A protein surface that mixes oily and charged side chains poses a chemical problem: a binder has to cover the oily ones without stripping water from charges that it cannot pair. The site considered here is such a mixture, spread over helices, strands and loops of the bacterial sorbose-specific phosphotransferase enzyme IIB component. The binder is a nanobody. Every structure is a computer model, and every effect on binding is predicted from those models, not measured.

Target sequence: MTLVRIDNRLIHGQIIETWLPYTGAKNVVVANDELAHDILQQEIMSLAIPQAVKSSFVTVEEVPAIMSRLFSAPGDHDSIILFSSCADARRAFDSGFDFHVLNIGNVHYSPGKRQVSPSVALSDEDETCLRHLNRKGVELDFRCVPNDPVQVRF

Starting nanobody: QVQLQESGGGLVQPGGSLRLSCAASGRALSDSSASWFRQAPGKEREFVATAFRFVDLVFYADSVQGRFTVSRDNAKNTVYLQMNSLKPEDTAVYYCAISVLRFGKRPISYWGQGTQVTVSS

The two are predicted to dock like this:
């Protein structure tokens, strides 16, 4: 089971305190081309992650292969995968990373964006990206934090 | 469980307007998108619009952009489709749908039974 989330801050306390317990995830995958090659920043970001949770820092292009290997391995595969932008999530999807729900959790305002929730502001480019994914069958979820228990079995 | 009831369809002249309603019961619309689809005789069901929960964002099909508007009334657990400048090509059965998110699984979709819209002279 995998949460796929857009968050400009990638890993931060809100994810650790809310989304990580909510999902029960044992793996956190951070997909960001610049961070994948920045060992110091990886070490700093890893300080926030509980020791029982495995973290991986990968390029966006690596995501399909890494997630396929993770899902094929024996054991608990519950994961959170984080992208810093809509464009990166789209690139991973178009490269073969299949997912059914995209959580748009934290996208910071900047001039020219339209605020659509307290935590999400979208540019025209962001909207085009999200429309592309939605037309490909990806459901969009704009929760910043989980509000209700998830009924994962019906 | 979840039930959706469309209303507001009917016969209207070209250039006219109609407002469709979709009332939900059995579940608040609190964690799902609400969508409108339509199906004309002999055609596949086509997307019309999706309104997302908790955000001011609506995606429209190109064929209806600028003529149709989606709105919500969360207190009534209802979604509306305002259809203006109607054309004969808009003639179809209109369905509302919601998707219920499930962690780790495909969302489950619930559909209304549809309401007929007919645009003719």
């Amino acid at each position: 089971m995998t949460l796929v989330r857009i968050d400009n801050r990638l890993i931060h306390g809100q994810i650790i305190e809310t989304w990580l317990p909510y999902t029960g995830a044992k793996n956190v995958v951070v997909a960001n081309d610049e961070l994948a090659h920045d060992i110091l920043q990886q070490e700093i970001m890893s300080l926030a992650i509980p020791q029982a949770v495995k973290s991986s820092f990968v390029t966006v292009e690596e995501v399909p292969a890494i997630m396929s290997r993770l899902f094929s391995a024996p054991g608990d595969h519950d994961s959170i995968i984080l992208f810093s932008s809509c464009a990166d999530a789209r690139r991973a999807f178009d490269s073969g990373f299949d997912f059914h729900v995209l959580n748009i959790g934290n996208v910071h305002y900047s001039p020219g964006k339209r605020q659509v929730s307290p935590s999400v502001a979208l540019s025209d480019e962001d909207e085009t990206c999200l429309r592309h994914l939605n037309r490909k069958g990806v459901e969009l979820d704009f929760r910043c934090v989980p509000n209700d228990p998830v009924q994962v079995r019906f | 469980q979840v039930q959706l009831q469309e209303s507001g369809g009917g016969l209207v002249q070209p250039g006219g307007s109609l407002r469709l309603s979709c009332a939900a019961s059995g579940r608040a619309l609190s964690d799902s998108s609400a969508s409108w689809f339509r199906q004309a005789p002999g055609k596949e069901r086509e997307f019309v619009a999706t309104a997302f929960r908790f955000v001011d964002l609506v995606f429209y099909a190109d064929s209806v952009q600028g003529r149709f508007t989606v709105s919500r009334d969360n207190a009534k657990n209802t979604v509306y489709l305002q259809m203006n400048s109607l054309k004969p090509e808009d003639t179809a059965v209109y369905y509302c749908a919601i998707s219920v998110l499930r962690f780790g699984k495909r969302p489950i979709s619930y559909w209304g039974q549809g309401t007929q819209v007919t645009v003719s002279s």

Residues are numbered sequentially along each chain, not by an antibody scheme. Each design is made from the template, meaning the best design so far, and compared with it.

## Design 1

Is this binder improved by F59Y? It appears not; predicted binding worsens. In the template, F59 of the CDR2 loop rests against the target's L130, R131, N134 and L140. Tyrosine keeps the ring but adds a hydroxyl, which may be awkward beside the leucines. The variant has no reliable modelled position on the target, so this is only an inference.

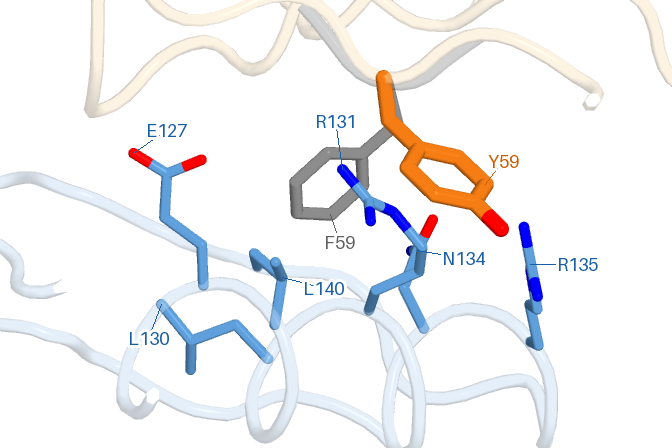
F59Y is overlaid on the template's pose near target L130, R131, N134 and L140, with the old side chain gray, the new one orange and target residues blue. Only one of the repeated predictions is pictured each time, with dashes for its possible hydrogen bonds; only those that persist from model to model count as bonds in the text.

## Design 2

Would the variant with V55D, S99I and R106L bind less well than the template? Yes, it is predicted to bind less well. The binder's V55 lies against target V116 and F142, an oily setting that probably suits aspartate poorly. In CDR3, S99 only grazes target E139, while R106 leans on target H100. With no dependable pose for the variant, the loss cannot be traced to one substitution.

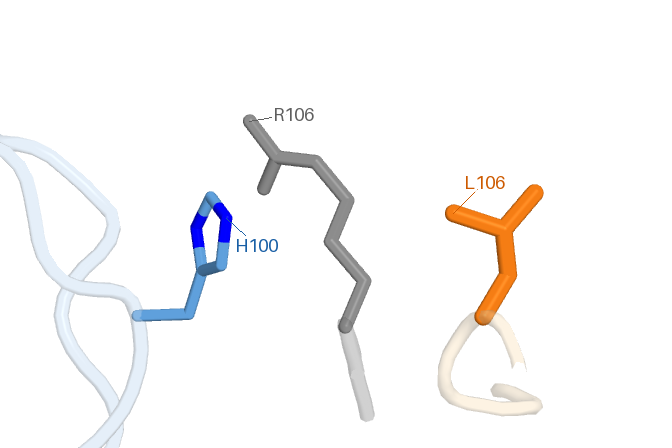
R106L is overlaid on the template's pose beside target H100.

## Design 3

Would R53Y, V55W and R106Y disrupt binding to the target? Yes, binding is predicted to suffer. Large rings replace the binder's R53, which skims target F142; V55, which meets target V116 and F142; and R106, which meets target H100. Tryptophan may be too bulky for the space that valine fills, but the model cannot place this variant confidently, and any of the substitutions could be responsible.

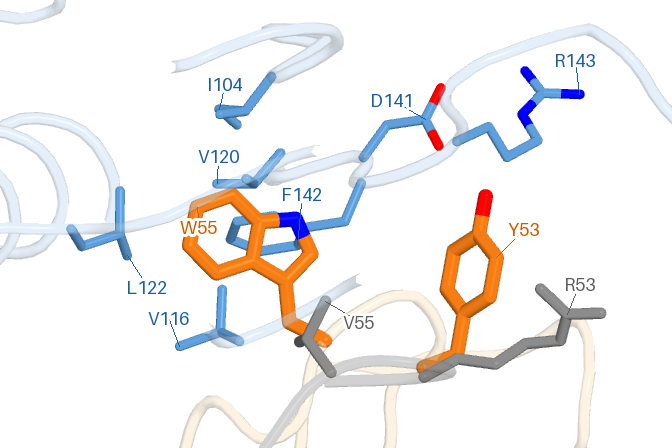
V55W and R53Y are overlaid on the template's pose near target V116, L122, F142 and R143.

## Design 4

Is this binder improved by S99N? It appears so; predicted binding strengthens. The binder's serine hardly reaches target E139, whereas the longer asparagine lies against it and forms a hydrogen bond. An amide is a good donor to a carboxylate, which plausibly explains the gain. The binder's F52 also picks up contact with target N134. S99N is carried forward in the new template.

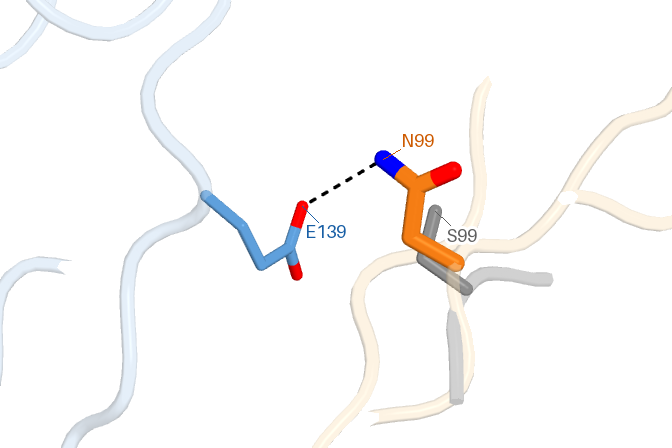
S99N is shown beside target E139.

## Design 5

Would the V100D variant bind less well than the template? No, it is expected to bind about as well. Neither valine nor aspartate at this CDR3 position keeps steady contact with the target, which may be why a new charge is tolerated. Nearby, the binder's F103 gains contact with target W19 and V101, and its G104 forms a backbone hydrogen bond with target T2. These bring no clear benefit, and the template keeps V100.

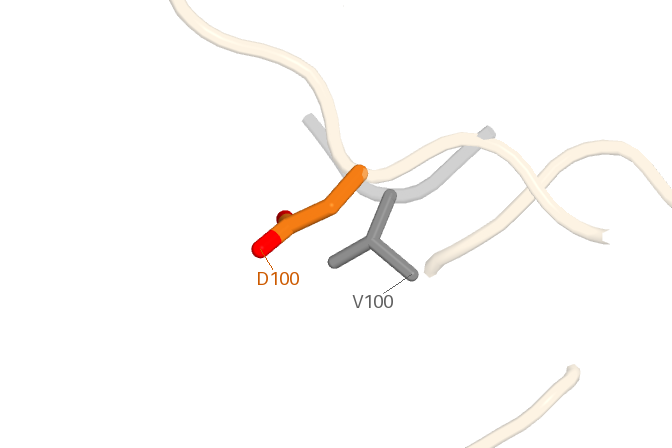
V100D is shown, with no target residue close enough to be drawn.

## Design 6

Would S33L, D56Y and F59V disrupt binding? Yes, the prediction is severe disruption, with no trustworthy pose. In the template, S33 of CDR1 hydrogen-bonds to target E139, which a leucine side chain cannot do. The binder's D56 makes backbone hydrogen bonds to target R114 and V116, plus a salt bridge to R114 that tyrosine cannot keep. Valine at binder position 59 offers less surface to target L130 and L140. Each change could hurt, and their effects cannot be separated.

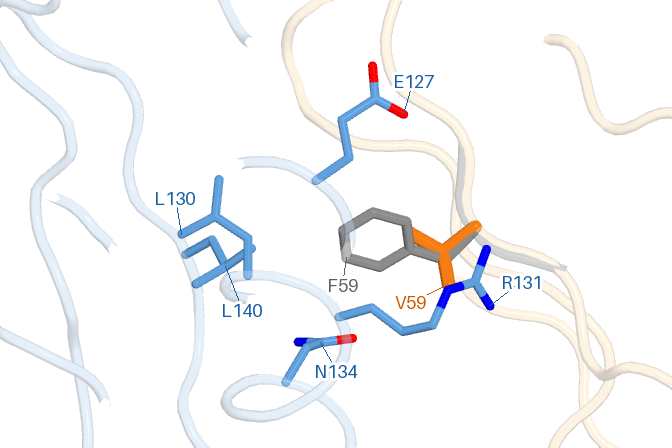
F59V is overlaid on the template's pose near target L130, R131, N134 and L140.

## Design 7

Is this binder improved by V55I? It appears not; modelled binding weakens. Isoleucine meets the same target residues as valine, V116 and F142, while the binder's framework residue F47 loses contact with target R135. The local contacts do not explain the result, though the extra carbon might nudge the binder out of position. The template keeps V55.

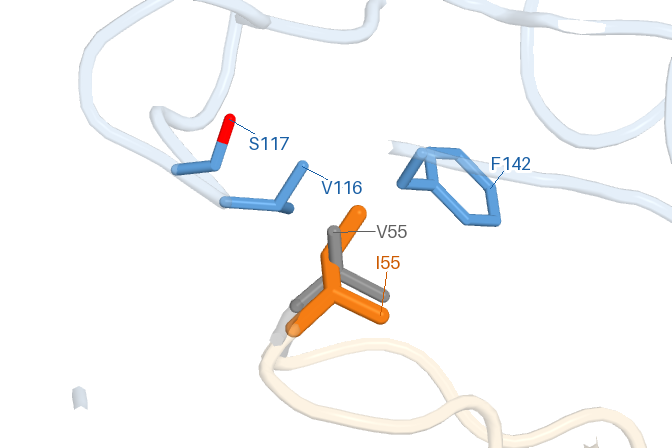
V55I is shown with target V116, S117 and F142.

## Design 8

Would the L101P variant bind less well than the template? No, it is predicted to bind better. The binder's leucine touches target V101, E139 and D141, and proline keeps only V101. Meanwhile, the binder's F103 gains contact with target W19 and V101, and its D56 settles against target V116.

Proline may brace CDR3 in a useful shape, and it withdraws an oily side chain from the target's acidic residues. The new F103 contacts are unlikely to be the whole reason, since V100D produces them without a gain. L101P joins S99N in the template.

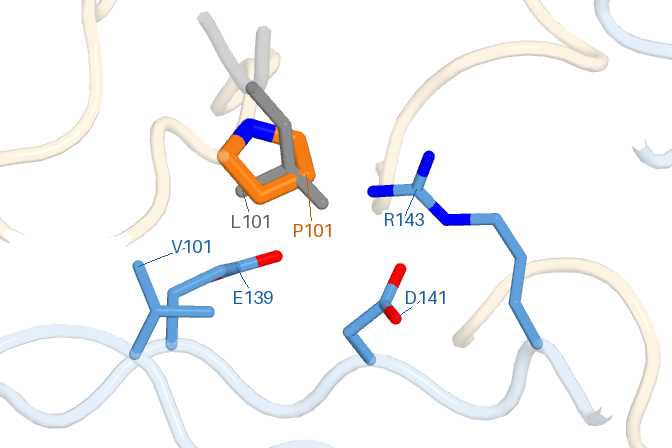
L101P is shown with target V101, E139, D141 and R143.

## Design 9

Would N99I, R102I and F103P disrupt binding? Yes, predicted binding falls sharply. In the current template, the binder's F103 nestles among target L3, W19, Y22, V101, D141 and R143, whereas proline reaches only M1 and L3. The binder's N99 only brushes target E139 in this model, and I99 lies against it but cannot donate a side-chain hydrogen bond. Binder position 102 stays marginal to target V101.

Across the interface, the binder's D56 loses its salt bridge to target R114, and its L57 parts from target E127. Removing the ring is a likely cause, though this design does not isolate it.

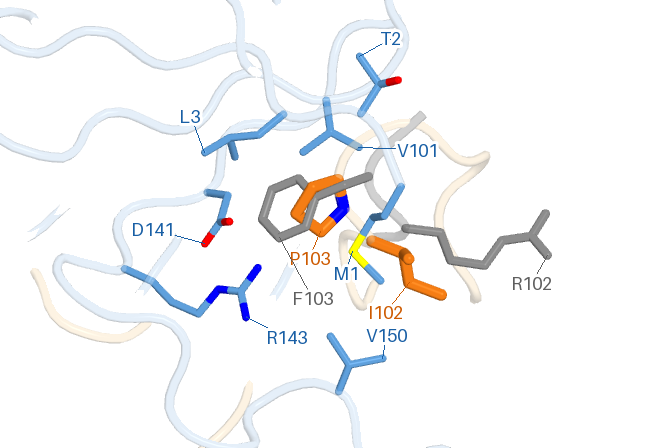
F103P and R102I are shown near target M1, L3, V101, D141 and R143.

## Design 10

Is this binder improved by L57M? It appears not; predicted binding is much worse. The binder's L57, in CDR2, fits against target L122, E127 and F142, and methionine keeps L122 and F142 but loses E127. The neighboring binder residue D56 loses its salt bridge to target R114 and its packing against V116, while binder F54 trades target V150 for F142. Branched leucine may hold this loop in place better than flexible methionine can.

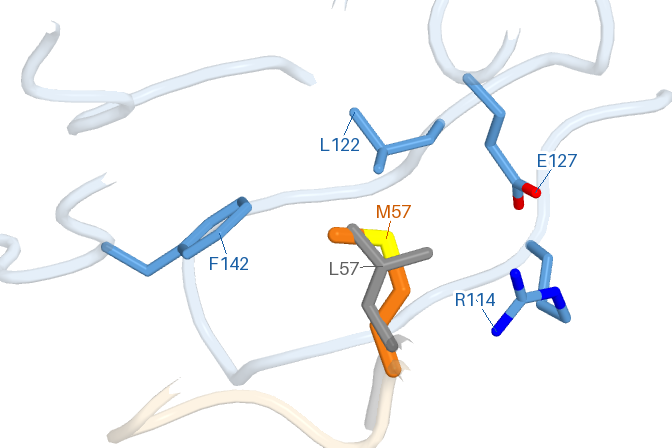
L57M is shown with target R114, L122, E127 and F142.

## Design 11

Would the variant with F103P alone bind less well than the template? Yes, far less well, according to the prediction. No convincing pose emerges. Proline cannot stand in for the broad ring that meets target L3, W19, Y22 and V101, and it also constrains the backbone. This substitution is enough for a large loss without N99I or R102I, although that does not show those two to be harmless.

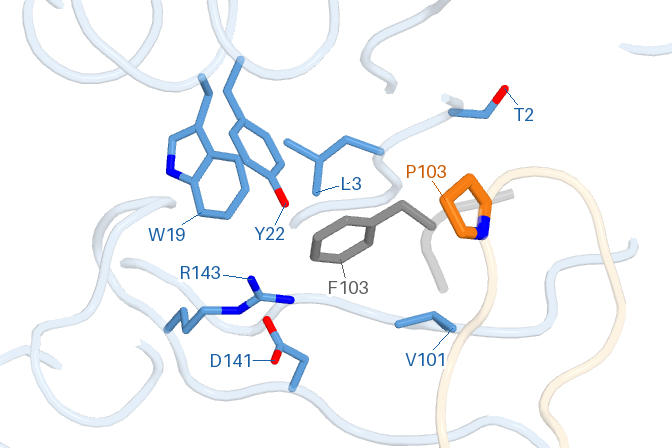
F103P is overlaid on the template's pose near target L3, W19, Y22 and V101.

## Design 12

Would D31T, S33N and R53A disrupt binding? No, they are predicted to enhance it greatly. The binder's R53 sits against target R143, putting positive charges side by side; alanine removes that pairing and just skims target F142. The binder's N33 keeps serine's hydrogen bond to target E139 and adds another to the backbone of target L140. Binder position 31 has no lasting target contact before or after.

The binder's F54 also gains contact with target F142, and its framework D62 forms a salt bridge with target R135. Less repulsion and better hydrogen bonding are both plausible causes, but no substitution is tested alone. All three enter the template.

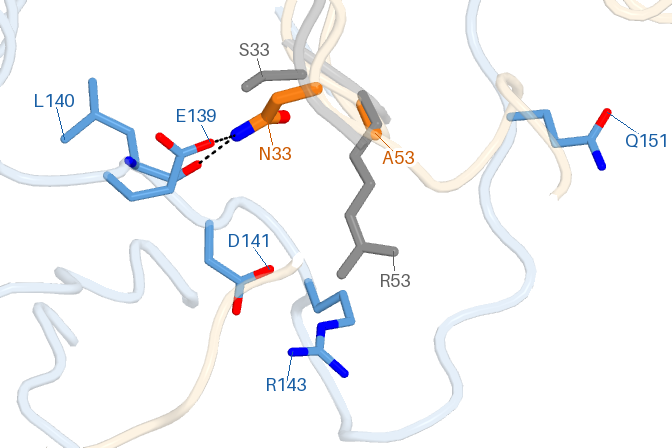
R53A and S33N are shown with target E139, L140, D141 and R143.

## Design 13

Is this binder improved by F103S? It appears not; computed binding drops steeply. The binder's serine touches only target M1, giving up phenylalanine's contacts with L3, W19, Y22, V101, D141 and R143 and its backbone hydrogen bond with T2. Serine and proline differ greatly in flexibility, yet both fare badly here, which points to the missing ring as the shared problem.

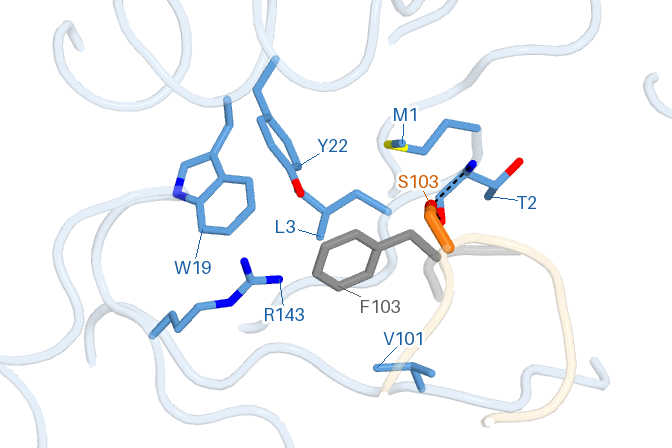
F103S is shown near target M1, T2, L3, W19, Y22 and V101.

## Design 14

Would the P107L variant bind less well than the template? Yes, weaker binding is expected. Both proline and leucine at this CDR3 position lie against target E139. However, the binder's R106 loses target H100 and its L57 loses target L122, while its F103 gains contact with the target's N103. Proline may matter more for shaping the loop than for its own contact, and it stays in the template.

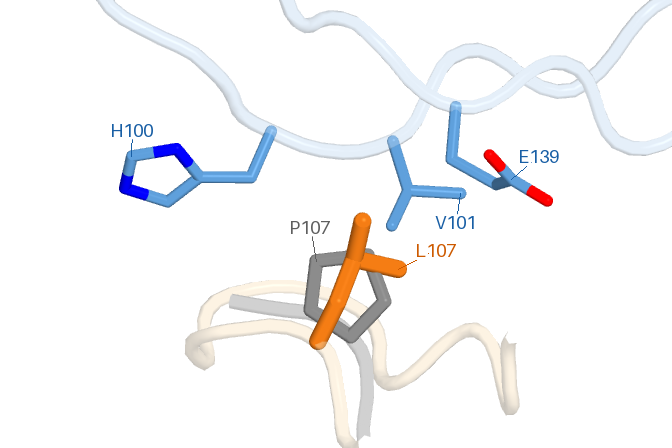
P107L is shown with target H100, V101 and E139.

## Design 15

Would F59Y disrupt binding in the current template? Yes, predicted binding declines, as it does in the starting nanobody. This time there is a pose to inspect: the binder's tyrosine keeps target R131 and N134 but loses L130 and L140. The binder's D56 also loses its salt bridge to target R114, and its L57 leaves target L122 and E127. The hydroxyl seems to keep the ring from seating against the leucines, perhaps unsettling the rest of CDR2.

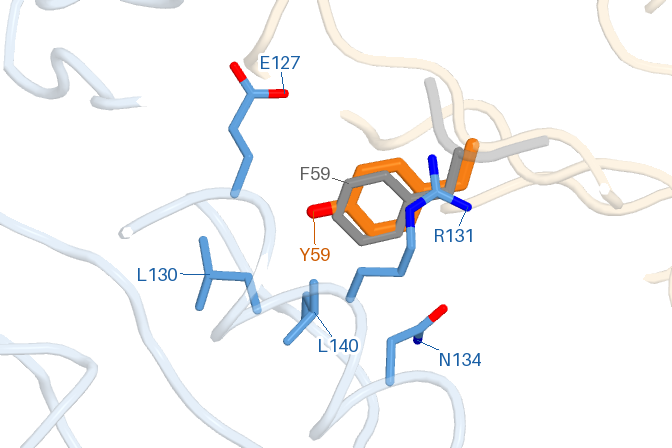
F59Y is shown with target E127, L130, R131, N134 and L140.

## Design 16

Is this binder improved by F52K, G104Y and K105P? It appears not; predicted binding is far weaker, and the pose is uncertain. Lysine brings a charge to where the binder's F52 covers oily target L140 and F142. The binder's G104 makes a backbone hydrogen bond with target T2, in a geometry that tyrosine might not allow. Its K105 has only glancing contact with target H100 and V101, but proline could reshape the loop. No single cause can be picked out.

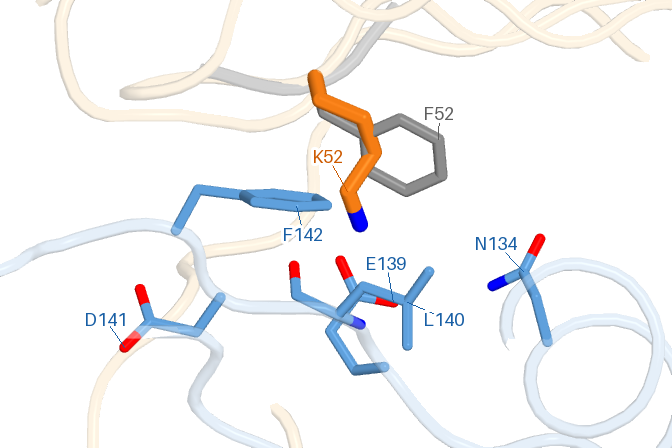
F52K is overlaid on the template's pose near target N134, L140 and F142.

## Design 17

Would the variant with L57G, N99D and F103L bind less well than the template? Yes, it is modelled as binding much less well, with no credible placement on the target. Glycine removes the binder side chain that meets target L122, E127 and F142. The binder's N99 hydrogen-bonds to target E139 in this template, and aspartate would set acid against acid. Leucine at binder position 103 is oily but lacks a flat ring to offer target W19 and Y22. These liabilities arrive together, so their shares are unknown.

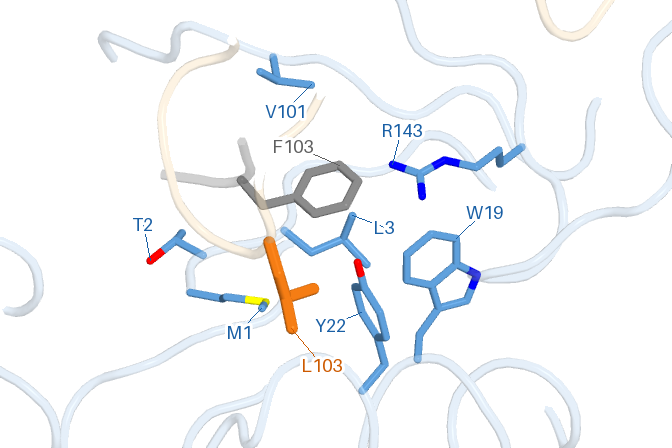
F103L is overlaid on the template's pose near target L3, W19, Y22 and V101.

## Design 18

Would F59N disrupt binding? Yes, a large loss is predicted. The binder's asparagine touches target R131 and hydrogen-bonds to N134, but abandons L130 and L140. Elsewhere, binder Y60 gains a backbone hydrogen bond to target R135 and binder F52 meets target N134, while binder L57 loses target L122. The new polar contacts apparently cannot repay the lost cover over the leucines, the same contacts that tyrosine gives up.

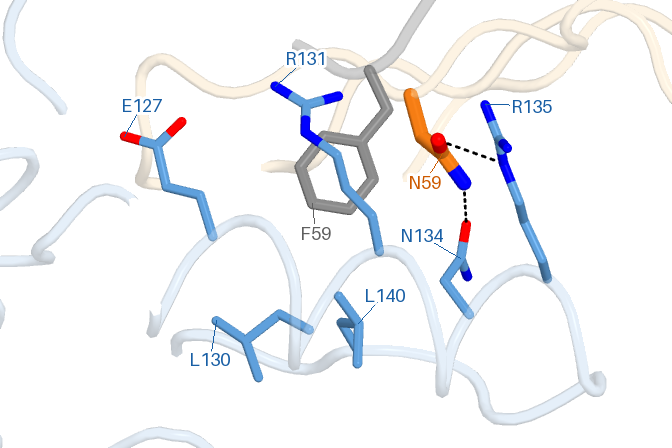
F59N is shown with target L130, R131, N134, R135 and L140.

## The overall best design

Design 12 is the best overall, carrying D31T, S33N, R53A, S99N and L101P. It is predicted to bind far better than the starting nanobody, and its interface is modelled with confidence.

Final sequence: QVQLQESGGGLVQPGGSLRLSCAASGRALSTSNASWFRQAPGKEREFVATAFAFVDLVFYADSVQGRFTVSRDNAKNTVYLQMNSLKPEDTAVYYCAINVPRFGKRPISYWGQGTQVTVSS

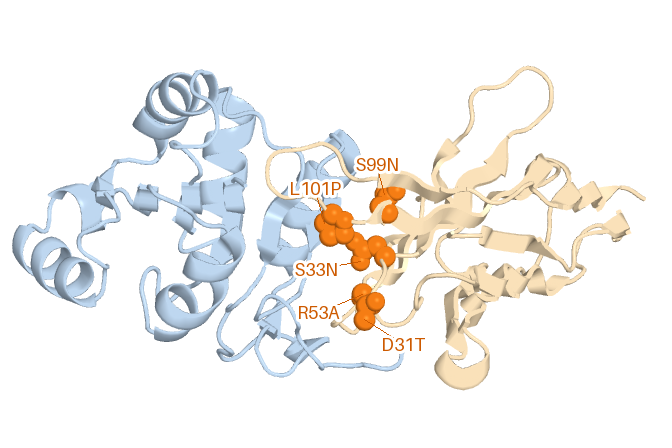
The final complex has the target in pale blue and the binder in pale orange, with side chains that differ from the start as orange spheres.

## What this target wants

The predictions favor phenylalanine at binder position 103, against target L3, W19, Y22 and V101, and at position 59, against target L130 and L140. Around target F142, they favor a close oily fit from the binder's V55 and L57, with F52 and F54 alongside, although those two are never varied alone.

Among polar contacts, the favored design has neutral amides at binder positions 33 and 99 facing target E139, and acids at 56 and 62 pairing with target R114 and R135. Prolines at binder positions 101 and 107 are preferred to leucines, probably for loop shape. A small, uncharged residue at 53 appears to suit the neighborhood of target R143, though it is tested only in combination.

The predictions argue against removing the ring at binder position 103, adding polarity at 59, and probably placing like charges face to face. Even similar side chains call for caution, since V55I, L57M and F59Y each weaken predicted binding.